# Side-chain recognition between a minibinder and an ArsR-type protein

The target was a bacterial protein containing an ArsR-type helix-turn-helix domain.

Target sequence: MNYEKLALILKALADSKRLKIVDILSCGTMCACDILEHFDFTQPTLSHHMKVLEKAGIVCVTKNGLWHYYALTETFVEEFNGSMQQLFSSESSCICHETSQCSPKGKTEANANG

Starting binder, 70 residues: GIYAEFERFVNQHPEVARRLRELKNASPFQRSDAFEELLEAVAARVKDQPEAYPYVEILDDIYDEVEAAQ

The predicted pose of the binder on its target:
Amino acid sequence: MNYEKLALILKALADSKRLKIVDILSCGTMCACDILEHFDFTQPTLSHHMKVLEKAGIVCVTKNGLWHYYALTETFVEEFNGSMQQLFSSESSCICHETSQCSPKGKTEANANG
Amino acid sequence: GIYAEFERFVNQHPEVARRLRELKNASPFQRSDAFEELLEAVAARVKDQPEAYPYVEILDDIYDEVEAAQ
């Protein structure tokens, strides 16, 4: 678990406007103009939010002619979901070395049969 | 240069100066909202002045500095 990288990602997502941007981009690549139609703020504010998301590895920018296009980084969703599952898992990789309270194997968790 | 121009701009606009102080005093949880309000206050005062666009970049640098200091 890379706690420092996960914390950077969580800080980047801890803003309602940035969560909405990520939600919009889950539908596919979009340009700044189309993204701005969902918000009351202006392009400088969008640019700031995109820099925060880009530094955290959540979005990437591609240039096509005069237009900048934004998309979710290809691996972000899988890596983030995996990290959250590991963080909240009561199973392997628990850091509570001395207490041995880290294994839920007995009473509660069978694998999902589905 | 551009930082000197930005400093004069801040001094001429008390609301911008107030929001900048609020950003520097904001808790980590409130910092994003405080910065957005500062950006919008600056943008509202420069939207017809393209040469003022670098002020937004200076503000982004300030934001990064505040985040990194913690």

The site comprised target Lys17, Arg18, Pro44, Thr45, His48, His49, Lys51, Val52 and Lys55 in helices, and Ala14, Asp15, Phe41 and Thr42 in loops. The binder met it with helix 3 (including positions 32 to 40) and helix 4 (including positions 56 to 64).

All structures and binding effects were computed rather than measured, and may be mistaken. Each variant was compared with its parent, the best design up to that point.

## Leu39 to Gln and Glu40 to Ile

Together, these substitutions were predicted to impair binding severely. Binder Leu39 had rested against target Thr45 and His48, while Glu40 touched Phe41 and hydrogen-bonded to Thr42 and Thr45. The variant had no reliable pose. Lost nonpolar packing, lost hydrogen bonds or both could have been responsible, and the starting design remained the parent.

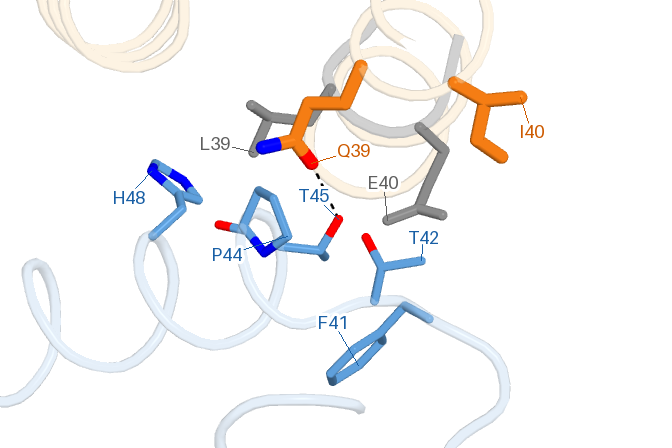
Leu39 to Gln and Glu40 to Ile near target Phe41, Thr42, Pro44, Thr45 and His48, with old side chains gray, new ones orange and target residues blue. Each close-up shows one of several predicted models, with close polar atoms joined by dashes; a bond that most other predictions lack is treated as absent in the text.

## Phe35 to Met

This variant was predicted to bind far better and became the parent. Both side chains packed against target His48, and binder Asp60 gained packing against target Lys51. Flexible methionine may have fitted the histidine more comfortably than a rigid ring, although the contacts hardly explained so large a gain.

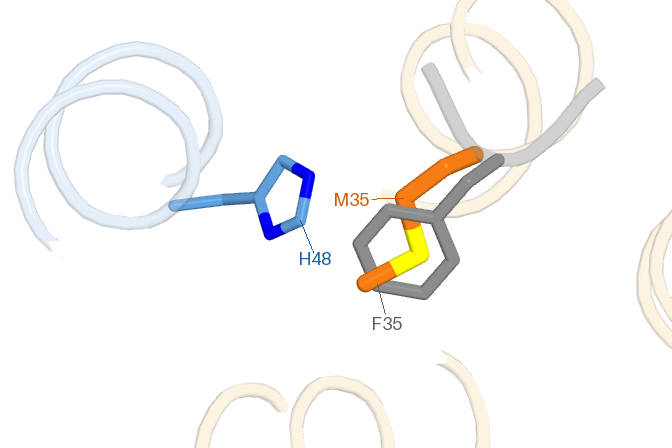
Phe35 to Met beside target His48.

## Ser32 to Tyr

Tyrosine was expected to reduce affinity sharply and was discarded. Binder Ser32 had hydrogen-bonded to target Asp15 and Arg18, whereas the variant could not be placed with confidence. The large ring probably did not fit where a small hydroxyl had.

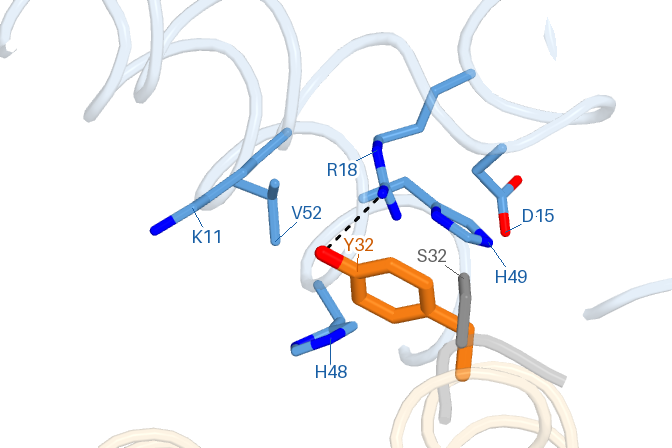
Ser32 to Tyr with target Lys11, Asp15, Arg18, His48, His49 and Val52.

## Met35 to Arg

The computed effect was strongly unfavorable, so methionine stayed. The parent's packing against target His48 gave way to an uncertain pose. Arginine is also long and flexible, but its charge was probably costly to bury against the histidine.

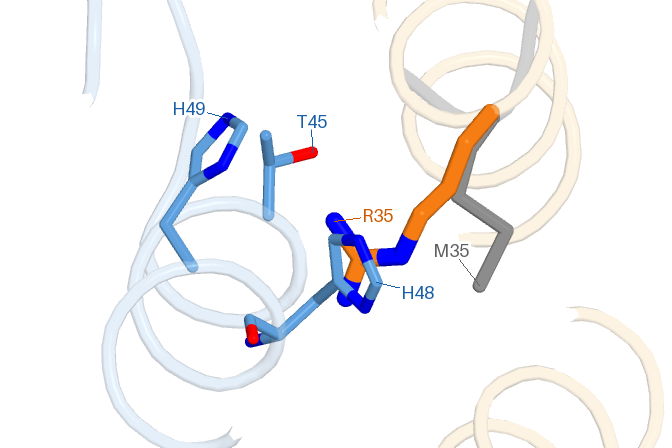
Met35 to Arg, laid onto the parent's pose, with target Thr45, His48 and His49.

## Glu36 to Arg

This charge reversal was predicted to destabilize the complex greatly and was rejected. In the parent, binder Glu36 formed a salt bridge with target Lys17 and a hydrogen bond with His49, despite lying near Asp15. Arginine kept the packing on Thr45 but lost both bonds and brought positive charge close to Lys17, suggesting that the lysine set the charge preference here.

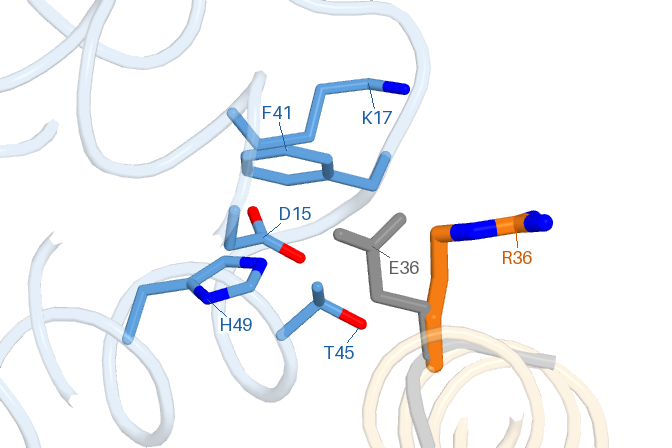
Glu36 to Arg among target Asp15, Lys17, Phe41, Thr45 and His49.

## Asp60 to Leu

The leucine variant was predicted to bind worse and was set aside. Binder Asp60 had hydrogen-bonded to target His48 and formed a salt bridge with Lys51. Leucine packed against both, binder Asp64 picked up a bridge to Lys51, and Leu39 reached target Pro44. These gains apparently did not replace the aspartate's polar bonds.

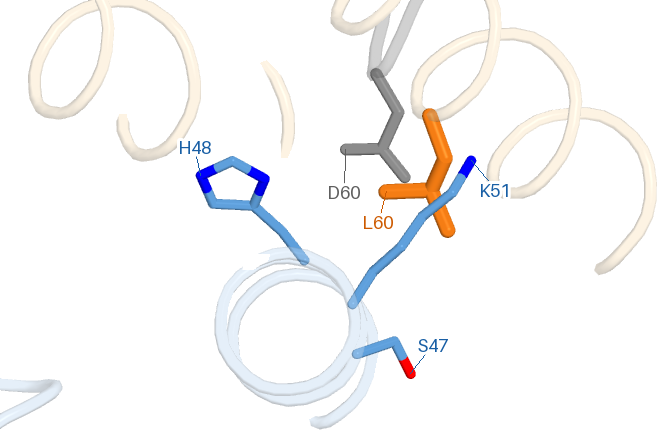
Asp60 to Leu near target Ser47, His48 and Lys51.

## Met35 to Ser

A large loss of affinity was expected for serine, and the parent was kept. Serine hydrogen-bonded to target His48 instead of packing against it, and binder Glu40 lost its packing on target Thr42. Nonpolar coverage of the histidine seemed to be worth more than a hydrogen bond from this position.

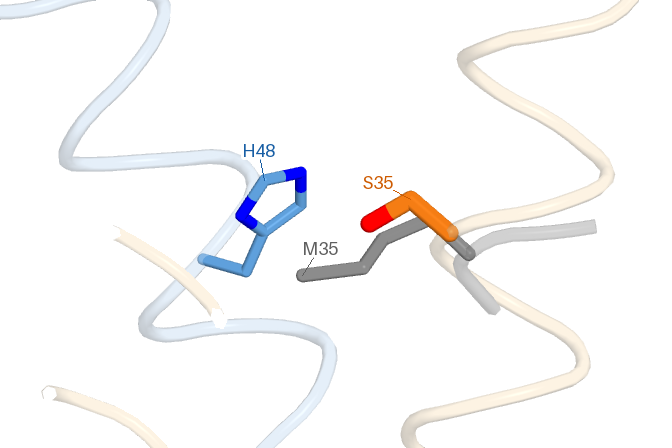
Met35 to Ser beside target His48.

## Glu40 to Lys

Lysine was predicted to impair binding greatly and was not retained. The binder's glutamate had packed against target Phe41 and Thr42 and hydrogen-bonded to Thr42, including its backbone, and to Thr45. Lysine made no lasting contact. A carboxylate can accept hydrogen bonds from hydroxyls and backbone amides, a role that an ammonium group cannot fill.

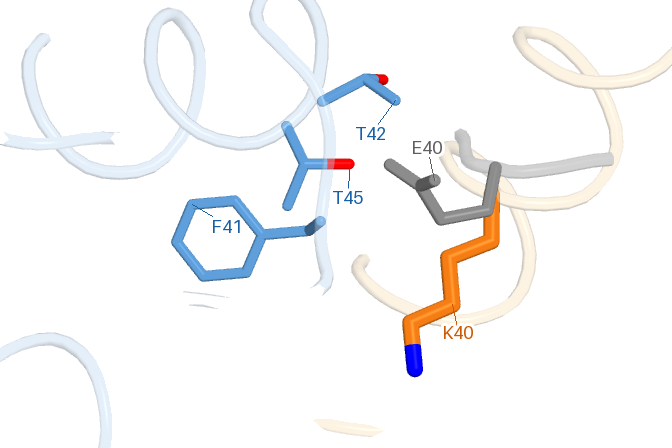
Glu40 to Lys near target Phe41, Thr42 and Thr45.

## Asp60 to Pro

Proline was computed to be unfavorable, leaving the parent unchanged. It only grazed target Lys51 and made neither the salt bridge nor the hydrogen bond to His48. It may also have strained helix 4, but the missing carboxylate was the feature it shared with leucine.

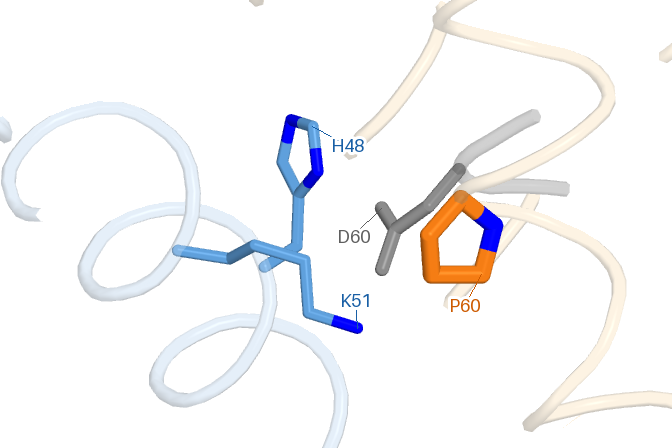
Asp60 to Pro near target His48 and Lys51.

## Ser32 to Asp and Glu36 to Asp

This pair was expected to enhance affinity and was carried forward. Binder Asp32 replaced the serine's hydrogen bonds with a salt bridge to target Arg18, while sitting close to the like-charged Asp15. The shorter Asp36 kept its links to target Lys17, Thr45 and His49 and no longer lay close to Asp15. Binder Ala52 and Tyr53 also gained packing on target Pro44 and Ser47, respectively. The new bridge and reduced repulsion at position 36 were both plausible causes, and neither substitution could be credited alone.

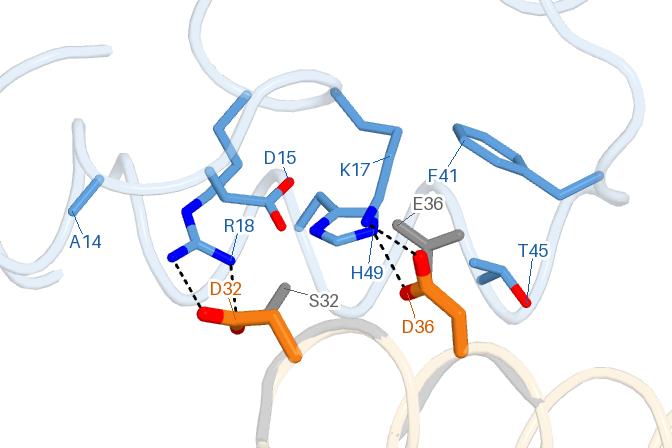
Ser32 to Asp and Glu36 to Asp with target Ala14, Asp15, Lys17, Arg18, Phe41, Thr45 and His49.

## Glu57 to Leu

Predicted binding was essentially unchanged, and the substitution was not adopted. Binder Glu57 had only brushed target Lys51, and leucine made no persistent contact. Binder Tyr53 lost its packing on target Ser47 at no evident cost, suggesting that both contacts were peripheral.

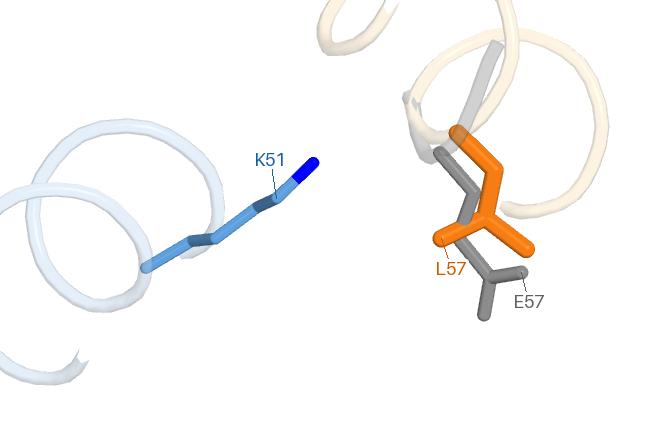
Glu57 to Leu near target Lys51.

## Tyr63 to Ser

This substitution was predicted to destabilize the complex, so tyrosine stayed. The binder's aromatic ring had lain against target His48, whereas serine made no stable contact, presumably because it was too short.

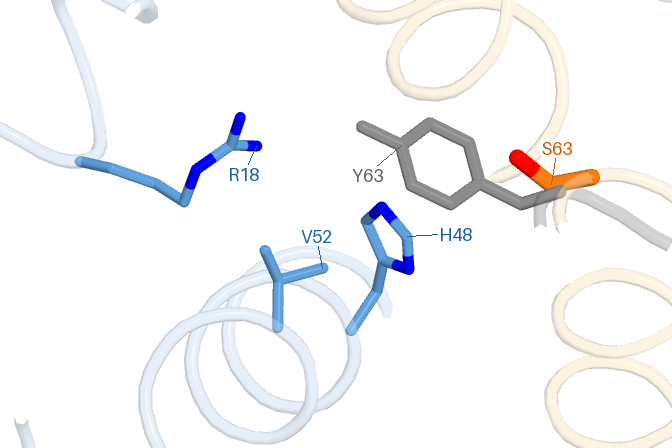
Tyr63 to Ser with target Arg18, His48 and Val52.

## Tyr63 to His

The histidine variant was predicted to bind far worse and was dropped. It still packed against target His48, although binder Gln49 and Tyr53 lost contact with target Pro44 and Ser47, respectively. The smaller, more polar ring may have been a poor partner, but the contacts did not explain why it fared worse than serine.

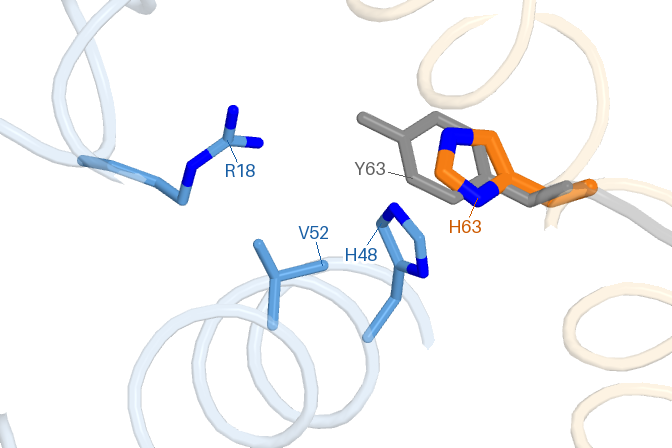
Tyr63 to His with target Arg18, His48 and Val52.

## Val56 to Phe

Phenylalanine was predicted to improve binding, and this variant became the parent. Like valine, it packed against target Pro44, while binder Gln49 and Ala52 lost contact with that proline and Tyr53 with Ser47. Aromatic faces pair well with proline rings, so one well-placed side chain may have outweighed those losses.

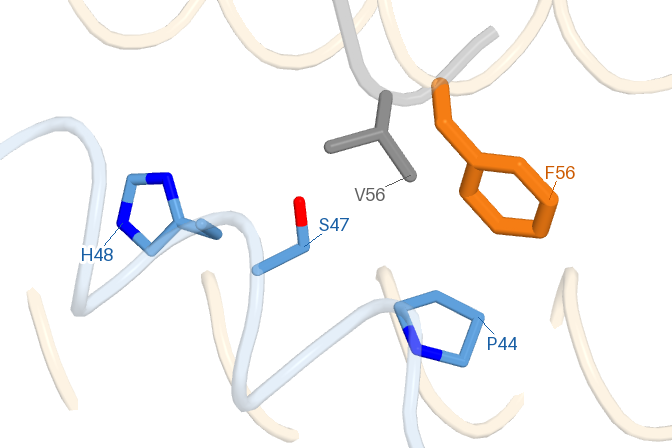
Val56 to Phe near target Pro44, Ser47 and His48.

## Asp32 to Phe

This substitution was computed to be highly unfavorable and was rejected. The salt bridge to target Arg18 disappeared, and the ring made only glancing contact with Lys11. The pose shifted, and binder Asp60 lost its hydrogen bond to target His48. As with tyrosine, the likely problem was bulk in a tight polar site.

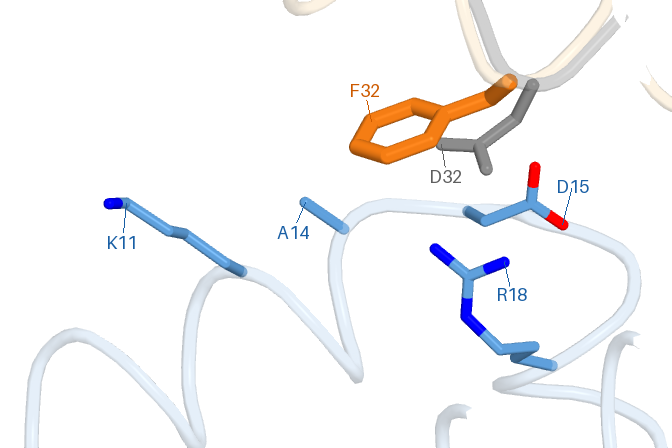
Asp32 to Phe with target Lys11, Ala14, Asp15 and Arg18.

## Phe56 to Ala

Alanine was expected to reduce affinity, and phenylalanine was retained. The binder's methyl group could not maintain contact with target Pro44, supporting the inference that this position rewarded a larger nonpolar surface.

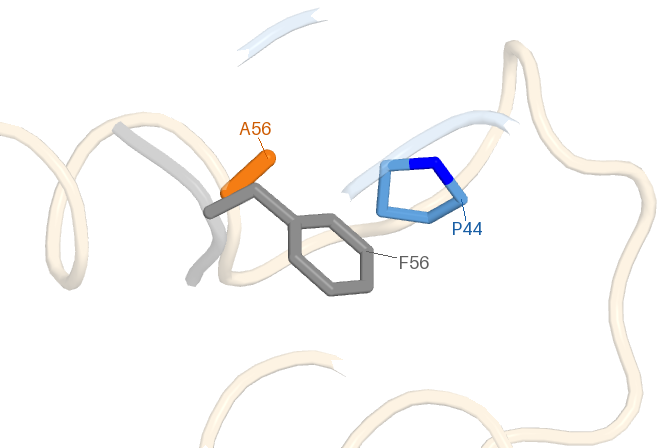
Phe56 to Ala beside target Pro44.

## Asp32 to Ala and Met35 to His

The double variant was predicted to bind worse and did not replace the parent. Binder Ala32 still touched target Asp15, without the charge repulsion, but lost the bridge to Arg18. Binder His35 kept the packing on target His48 and added a hydrogen bond. The lost bridge or the greater polarity at position 35 could each have contributed.

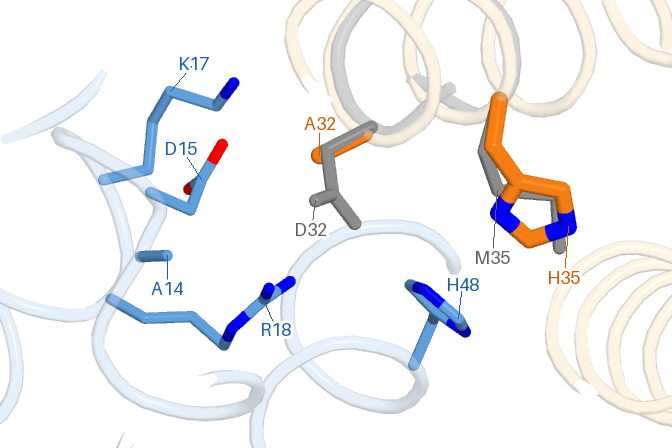
Asp32 to Ala and Met35 to His with target Ala14, Asp15, Lys17, Arg18 and His48.

## The final design and what the target favored

The best design combined Ser32 to Asp, Phe35 to Met, Glu36 to Asp and Val56 to Phe. It had a confidently modelled interface and was predicted to bind far better than the starting binder.

Final sequence: GIYAEFERFVNQHPEVARRLRELKNASPFQRDDAMDELLEAVAARVKDQPEAYPYFEILDDIYDEVEAAQ

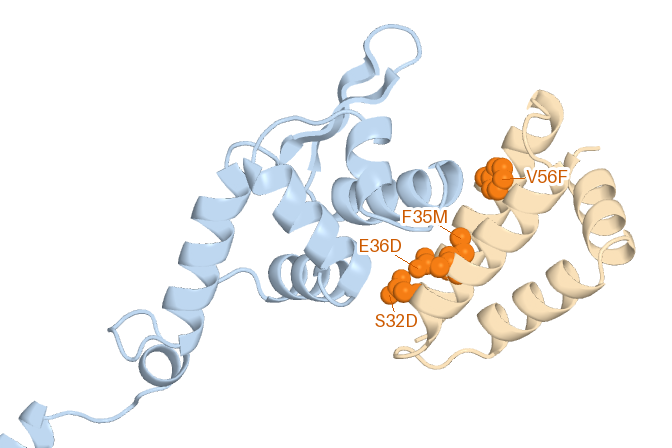
The final complex, with the target pale blue, the binder pale orange and side chains that differ from the start as orange spheres.

The predictions favored surrounding target His48 with nonpolar surface, supplied by binder Met35, Leu39 and Tyr63, and covering target Pro44 with phenylalanine at position 56. Position 35 preferred methionine to an aromatic, charged or small polar side chain. Position 63 preferred tyrosine to serine or histidine.

Around this packing, the models favored binder carboxylates: Asp32 for target Arg18, Asp36 for Lys17 and His49, Glu40 for Thr42 and Thr45, and Asp60 for His48 and Lys51. They argued against bulky rings at position 32, positive charge at 35, 36 or 40, very small side chains at 35, 56 or 63, and trading the acid at 60 for a nonpolar residue.